# An antibody Fv against a DUF1840 domain-containing protein

A helical glutamate stood out at this site on the target, a DUF1840 domain-containing protein: it was a negative charge on a surface rich in alanines and other nonpolar residues. Every structure and binding outcome here was computed, and none was measured.

Target: MLVTFRTPAYADIMMFGDIAVQLLKLMGHSGTVPGALLAEDIPEALDRLKKAIAAQPAAVPEQEKKDRDNEEEEEEDKETEPPVSLAHRALPLIELLTAAAAARCDVLWDR

Starting Fv: VH: QVQLQESGPGLVKPSETLSLTCTVSGFSVSSHQWHWVRQAPGKGLEWLGVIFKNGSAKYNTPFTSRLTISVDTSKNQFSLKLSSVTAADTAVYYCARLESSAFHHWGQGTLVTVSS VL: EIVLTQSPDFQSVTPKEKVTITCRASQSVLFLLHWYQQKPDQSPKLLIKHAEFRESGIPSRFSGSGSGTDFTLTINSLEAEDAATYYCQQTDSYPLTFGQGTKLEIK

A model of the two together, with the target as the first chain:
Amino acid sequence: MLVTFRTPAYADIMMFGDIAVQLLKLMGHSGTVPGALLAEDIPEALDRLKKAIAAQPAAVPEQEKKDRDNEEEEEEDKETEPPVSLAHRALPLIELLTAAAAARCDVLWDR
Amino acid sequence: QVQLQESGPGLVKPSETLSLTCTVSGFSVSSHQWHWVRQAPGKGLEWLGVIFKNGSAKYNTPFTSRLTISVDTSKNQFSLKLSSVTAADTAVYYCARLESSAFHHWGQGTLVTVSS
Amino acid sequence: EIVLTQSPDFQSVTPKEKVTITCRASQSVLFLLHWYQQKPDQSPKLLIKHAEFRESGIPSRFSGSGSGTDFTLTINSLEAEDAATYYCQQTDSYPLTFGQGTKLEIK
């Protein structure tokens, strides 16, 4: 299930709903979908999100769990990108919020 | 396929206004934010400013009193006006589109010389 | 304003060698740092976004790493066509800023 963040100042950002709710909670928001963040509230929310992301370990839990399941069968060299951390998943939203704050625009999200 | 092309006079007299237009093809100018970046001969890249989808703009600090970025949706263009130019404003000017955090699309660049 | 300082400013390199370019930010930009390649008389070309994600079509010899204030662009086996100027750039905050550039030339 996908959640879309929208603002007049930036391109739409889509992400999985569980990730979206995690990021919203890191911003200090309830995590309710659909929802909104008013322009005047964005600077504090953005600061909270940035601080929370900076405190995140560079962990790769999805990759490690996958290895545990069935990776032994994989014989071909597979050039995999590093697993995408929550911090990296947050970057497009941080950029959207940064643009919205600079342009003094609200941010909305929905399914 | 998004394409950007700068146009405008290549020579501007000191104290006058430098005026450039970026023509956008393959995408609506009103659906993204658009940037101007310049590069003095032999020097690095310098971000000038952005115009957001809602028509508001943000300029780099040295340019806040001289720079105007605007959009013309009927021509699918955005433009730059830089007033009171000096020789220090001689540069190649690029228009660029920010997409997913980075500048994926750039114009070919146009050299503007400020000749005293 | 966030100042990005690249090192070195210039490097003369031998093909097939590993080349490392660094970018240091005056304050944390998290992972919001991007790398561009610019050849003479050409527009910049995006190589790496978000510190480590290589753009489609960019050879695998290019890689990026780092977060916060210290970032690295690596070319693992330099080819002659990689002679260019490389710029880091941040999108953490306005104004957007670029590093001063690193020029690579072939010996």

Binder residues carry H: or L: for the heavy or light chain, and target residues have no prefix. Numbering is sequential along each chain.

At the start, that glutamate, Glu95, hydrogen-bonded to H:Ser101 and L:His50. H:Phe52 lay across a patch formed by Ala9, Ala99, Ala102 and Ala103, while L:Asp92 made a salt bridge with Lys50.

## The alanine patch, Glu95 and Lys50

The first design, H:Phe52Tyr + H:Lys53Tyr + H:Ser100Trp, left predicted binding about level with the start. H:Tyr52 covered the same alanines, H:Tyr53 gave up the lysine's hydrogen bond to the Tyr10 backbone, and H:Trp100 reached Ala11 and Ile13. Gains and losses may have cancelled, and the start remained the running best.

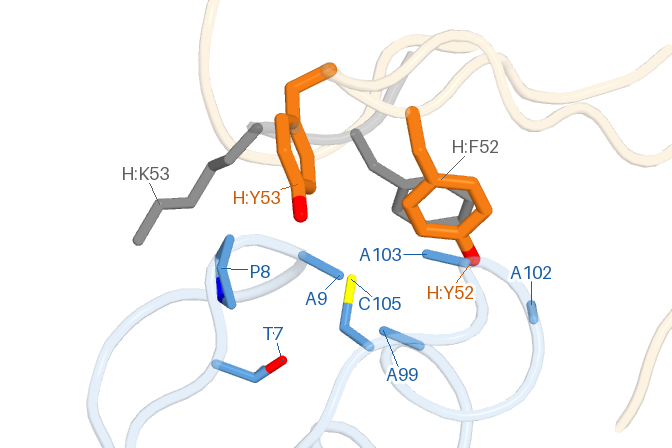
H:Phe52Tyr and H:Lys53Tyr near Pro8, Ala9 and Ala102, with old side chains gray, new ones orange and target residues blue. These views use one predicted model apiece and draw its polar contacts as dashes; the text goes by what most predictions agree on, which may be fewer bonds.

H:Leu98Asn + H:Ser101Asp + L:Leu30Arg was predicted to diminish binding sharply. No reliable pose emerged, but repulsion was plausible: aspartate replaced a serine bonded to Glu95, and arginine replaced a leucine resting on Lys50.

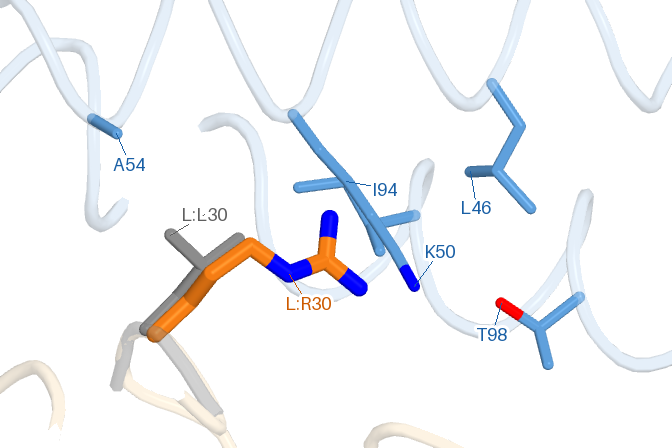
L:Leu30Arg, overlaid on the earlier pose, beside Lys50 and Ala54.

With L:Arg54Lys + L:Thr91Ser + L:Tyr94Pro, the modelled interface deteriorated. Only the tyrosine had made steady contacts, with Thr98 and Ala102, so its loss was the likeliest cause, although the new geometry was uncertain.

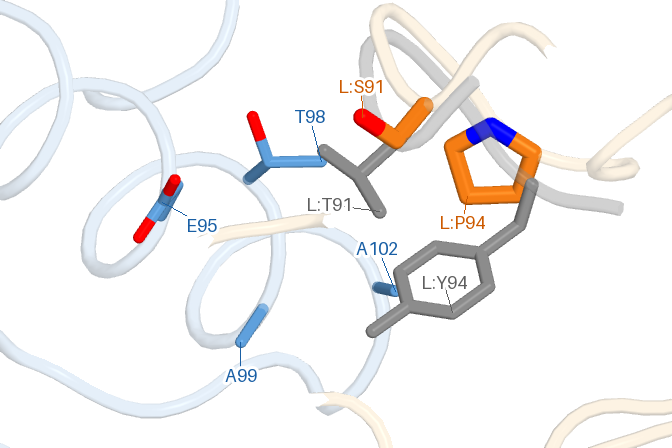
L:Tyr94Pro and L:Thr91Ser with Glu95, Thr98 and Ala102.

H:Phe52Trp + H:Ser101Lys + L:Glu52Met was predicted to bind worse. It removed the serine bonded to Glu95 and the glutamate bonded to His88. Either loss could have mattered, but the complex was too poorly defined to tell.

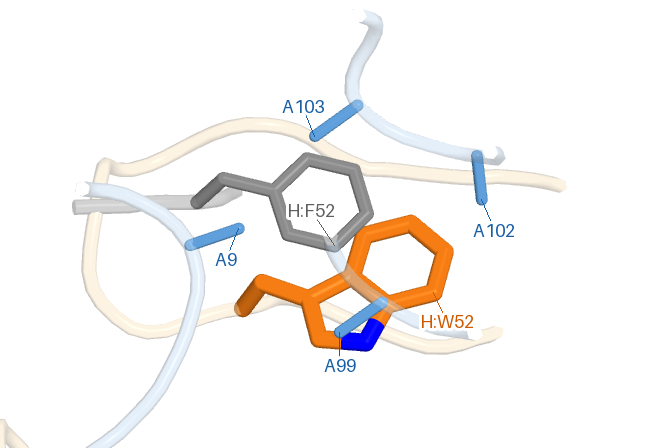
H:Phe52Trp among Ala9, Ala99, Ala102 and Ala103.

H:Ser101Tyr + L:His34Asp + L:Asp92Tyr was predicted to bind far worse. The Fv could not be placed reliably. Tyrosine could not preserve the salt bridge to Lys50, and a ring may have crowded the serine's place beside Glu95.

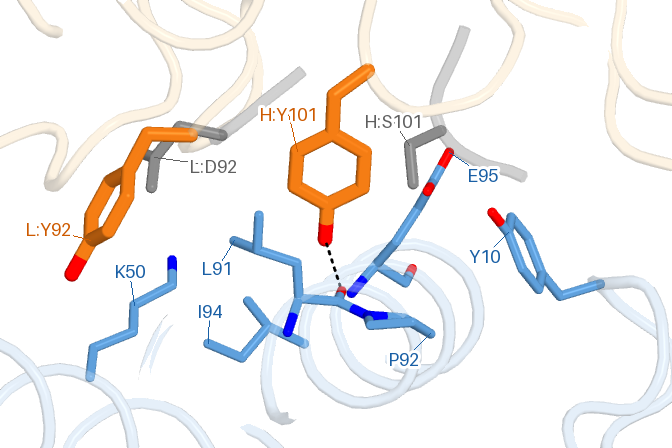
H:Ser101Tyr and L:Asp92Tyr with Glu95 and Lys50.

## The light-chain loops and CDR-H2

L:His34Asn + L:Phe53Ser + L:Thr91Lys made little difference to predicted binding. The phenylalanine's contacts with Val84 and His88 disappeared, as did the hydrogen bond from L:Glu52 to His88, while L:Lys91 only grazed Glu95. This edge therefore looked dispensable, though the substitutions were not kept.

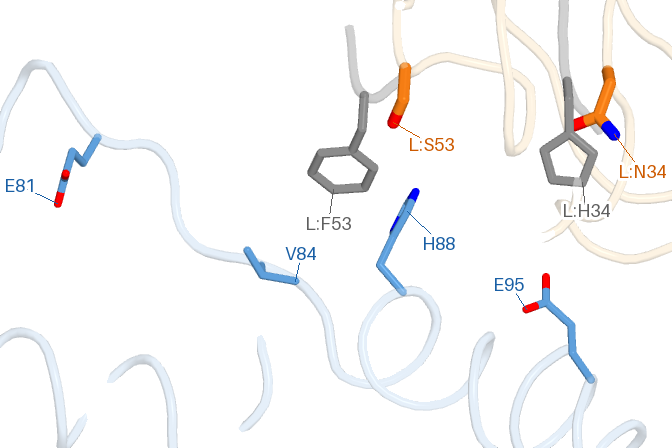
L:Phe53Ser and L:His34Asn with Val84, His88 and Glu95.

H:Asn54Ser + L:Leu32Ile + L:Asp92Phe was predicted to diminish binding. It again removed the charge facing Lys50, but also altered residues lying against Pro8 and Leu91. Without a dependable pose, these effects could not be separated.

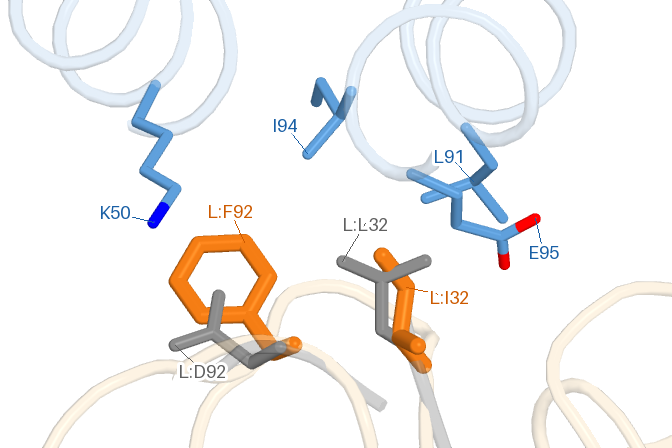
L:Leu32Ile and L:Asp92Phe near Lys50, Leu91 and Glu95.

After H:Phe52Tyr + H:Lys53Trp + H:Ser56Trp, the modelled interface deteriorated badly, with no settled arrangement. H:Tyr52 had been tolerated earlier, so suspicion fell on the tryptophans, perhaps too bulky together beside the Pro8 loop and Ala103.

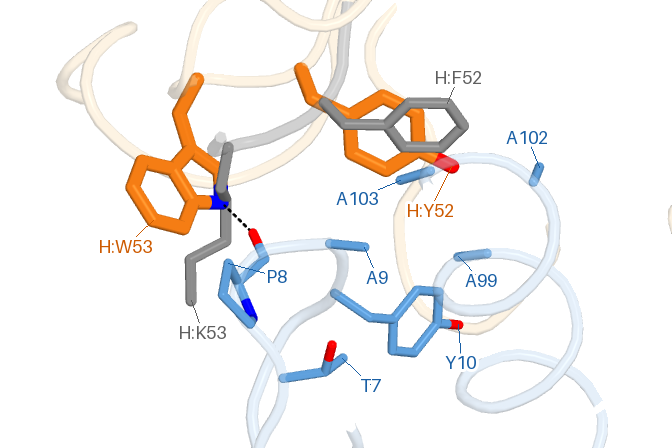
H:Phe52Tyr and H:Lys53Trp beside Pro8, Ala9 and Tyr10.

H:Lys58His + L:Glu52Arg + L:Tyr94Phe was predicted to boost binding and became the running best. H:His58 settled against Ala102, where the lysine had made no lasting contact. L:Phe94 still covered Thr98 and Ala102 without the hydroxyl, while L:Arg52 gave up the His88 hydrogen bond. Better packing around Ala102 may have outweighed that loss.

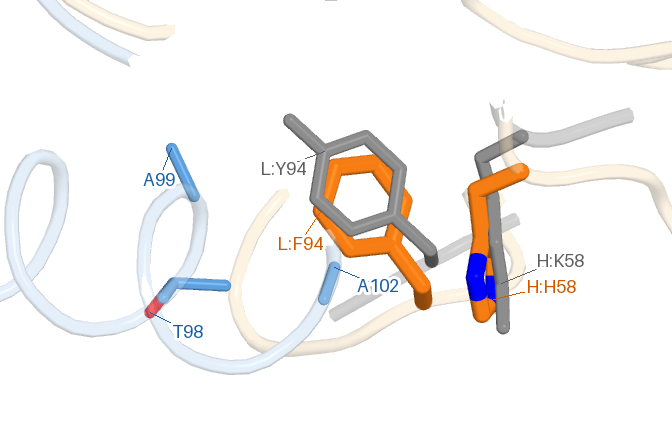
L:Tyr94Phe and H:Lys58His around Thr98 and Ala102.

On this background, H:Phe52Ser + H:Lys53Glu + L:Arg52Phe was predicted to bind much worse. The pose was unresolved, but a small polar serine would be a poor cover for the alanine methyl groups that had lain under the ring.

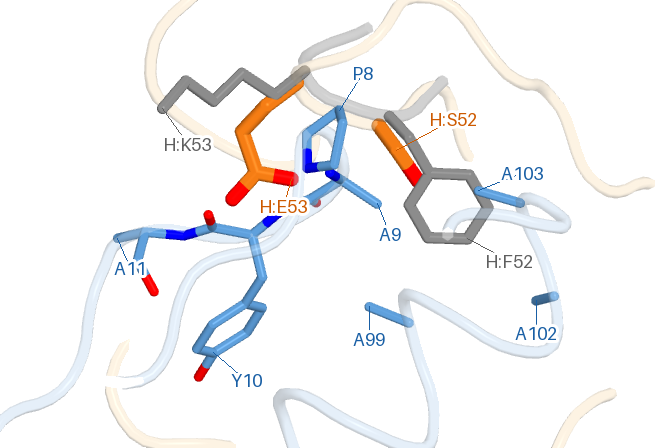
H:Phe52Ser and H:Lys53Glu, overlaid on the earlier pose, near Ala9, Tyr10 and Ala102.

H:Phe52Arg + L:Arg52Lys + L:Ser93Arg was predicted to diminish binding greatly. No trustworthy complex was obtained. One arginine would have brought charge onto the nonpolar patch, and the other may have repelled Lys50.

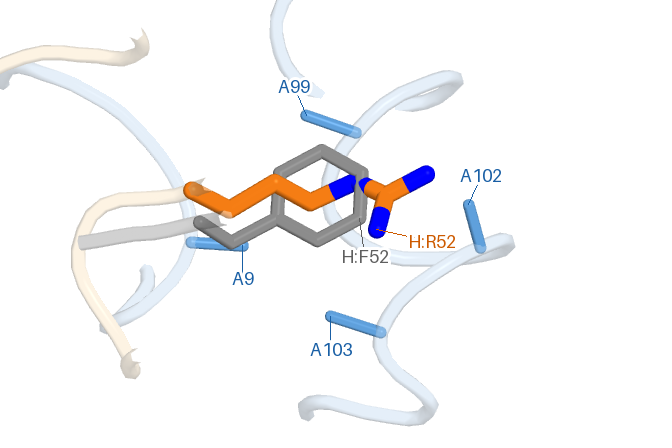
H:Phe52Arg facing Ala9, Ala99, Ala102 and Ala103.

With H:Phe52Trp + L:Arg52Trp + L:Ser93Asp, predicted binding held about steady, and the running best stood. In a shifted pose, H:Trp52 covered the alanine patch and L:Trp52 found Val60 and Pro61, but H:His58 left Ala102. The patch apparently had room for a larger ring.

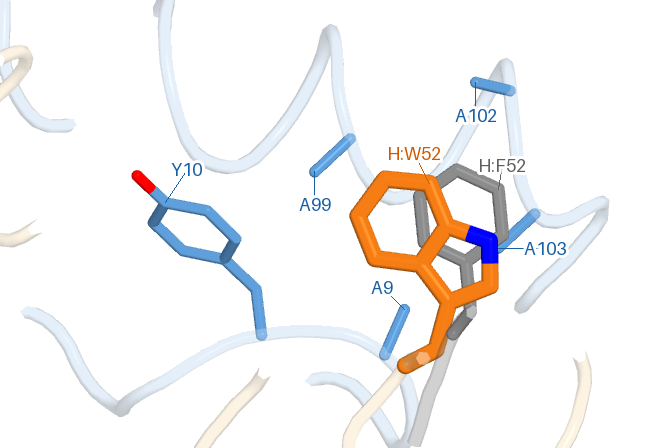
H:Phe52Trp with Ala9, Tyr10, Ala99 and Ala103.

H:Lys53Ile + H:Ser56Ala + L:Leu30Ile improved the modelled interface and was carried forward. H:Ile53 lay against Tyr10 and Ala11, whereas the lysine had rested on Ala9, and H:Ala56 firmed up a marginal contact with Ala103. L:Ile30 kept Lys50 but lost Ala54. Compact nonpolar side chains seemed to suit the rim of the patch, though no substitution was tested alone.

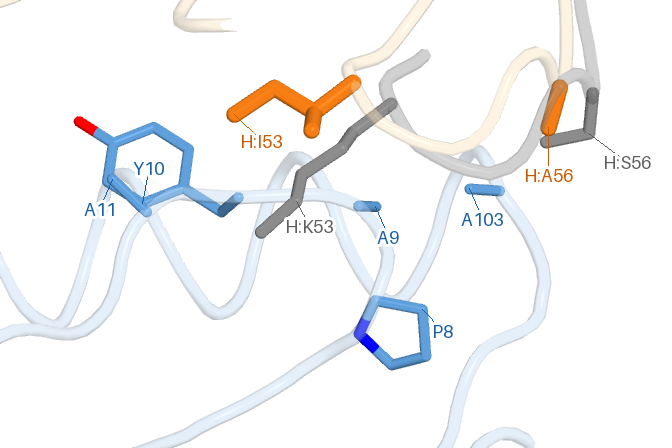
H:Lys53Ile and H:Ser56Ala beside Tyr10, Ala11 and Ala103.

## The Glu95 helix and its surroundings

H:Leu98Lys + L:Phe31Leu + L:Arg52Asp was predicted to bind better and became the running best. H:Lys98 formed a salt bridge with Glu95, which the leucine had not engaged. L:Leu31 contacted Ala87, His88 and Leu91, where the phenylalanine had by then held only Ala87, and L:Asp52 brushed His88. Both charge pairing and a closer fit to the helix probably contributed.

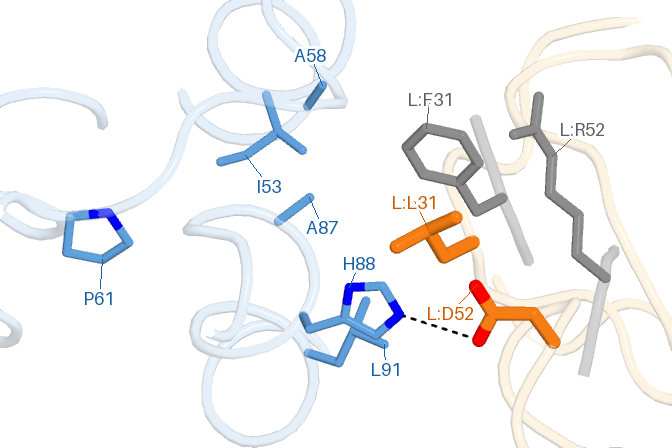
L:Phe31Leu and L:Arg52Asp near Ala87, His88 and Leu91.

With L:Leu31Asn + L:Asp52Asn + L:Phe94Val, the modelled interface deteriorated markedly. L:Asn31 hydrogen-bonded to His88 but lost Ala87, and the shorter L:Val94 left Ala102 and scarcely reached Thr98. The new polar bond apparently could not repay the lost nonpolar packing.

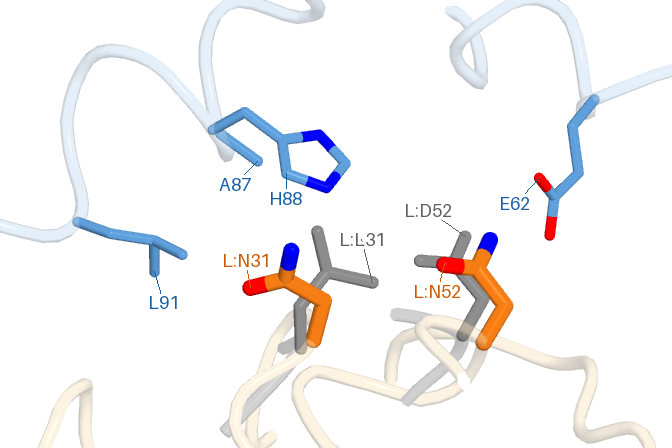
L:Leu31Asn and L:Asp52Asn with Ala87, His88 and Leu91.

H:Lys98Arg + L:Phe53Tyr + L:Thr91Ser was predicted to bind far worse. Arginine kept the charge but lost the salt bridge to Glu95, while the other positions had contributed little direct contact. This suggested that lysine's ammonium group fitted where the broader guanidinium did not.

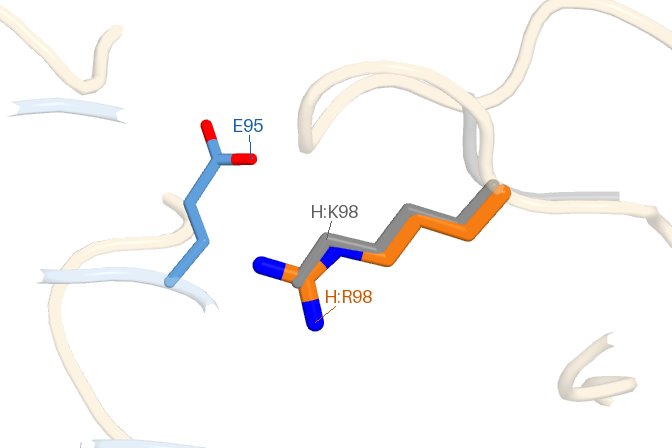
H:Lys98Arg and the target's Glu95.

H:Phe52Leu + H:Ile53Leu + L:Ile30Arg was predicted to diminish binding steeply. No convincing pose remained to inspect. Leucine may have covered the alanines less well than a flat ring, and arginine again risked repelling Lys50.

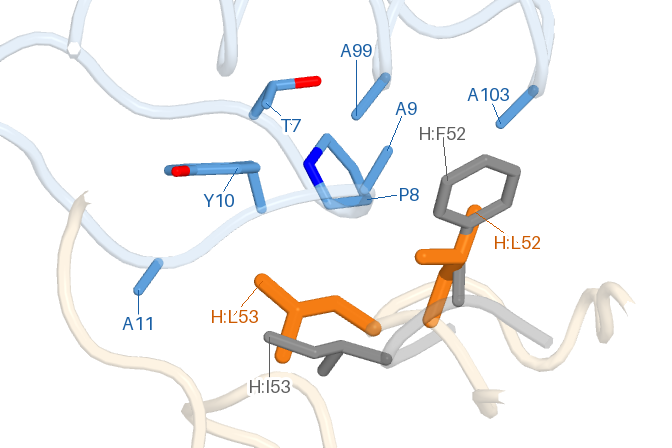
H:Ile53Leu and H:Phe52Leu near Ala9, Tyr10, Ala11 and Ala99.

## The whole interface

The best design overall, predicted to bind far better than the start, accumulated H:Lys58His + L:Glu52Arg + L:Tyr94Phe, then H:Lys53Ile + H:Ser56Ala + L:Leu30Ile, then H:Leu98Lys + L:Phe31Leu + L:Arg52Asp.

Final Fv: VH: QVQLQESGPGLVKPSETLSLTCTVSGFSVSSHQWHWVRQAPGKGLEWLGVIFINGAAHYNTPFTSRLTISVDTSKNQFSLKLSSVTAADTAVYYCARKESSAFHHWGQGTLVTVSS VL: EIVLTQSPDFQSVTPKEKVTITCRASQSVILLLHWYQQKPDQSPKLLIKHADFRESGIPSRFSGSGSGTDFTLTINSLEAEDAATYYCQQTDSFPLTFGQGTKLEIK

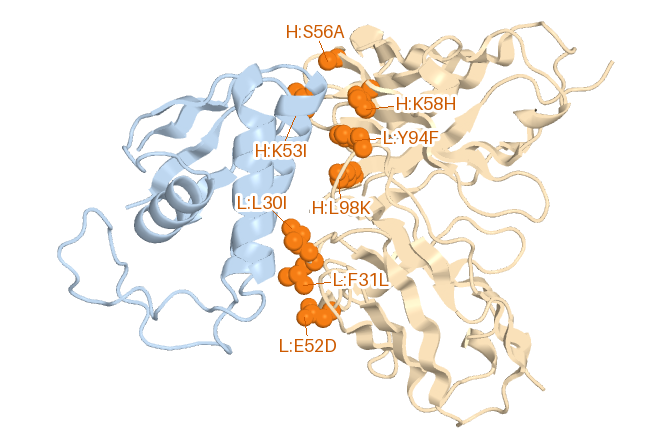
The final complex, with the target pale blue, the binder pale orange and side chains that differ from the start as orange spheres.

Because substitutions came in groups, the preferences at single positions remained inferences. The predictions favored an aromatic ring at H:52 over the alanine patch, bordered by nonpolar H:Ile53 and H:Ala56, with the rings of H:His58 and L:Phe94 against Ala102. They also favored L:Leu31 and L:Leu32 on Leu91, and complementary partners for the target's charges: H:Lys98 and the small hydroxyl-bearing H:Ser101 for Glu95, and L:Asp92 for Lys50.

The predictions went against designs that removed the ring at H:52 or L:94, replaced those polar partners (even lysine with arginine), put arginine near Lys50, or loaded both H:53 and H:56 with tryptophan. They left the most freedom at L:52 and L:53, on the edge by His88.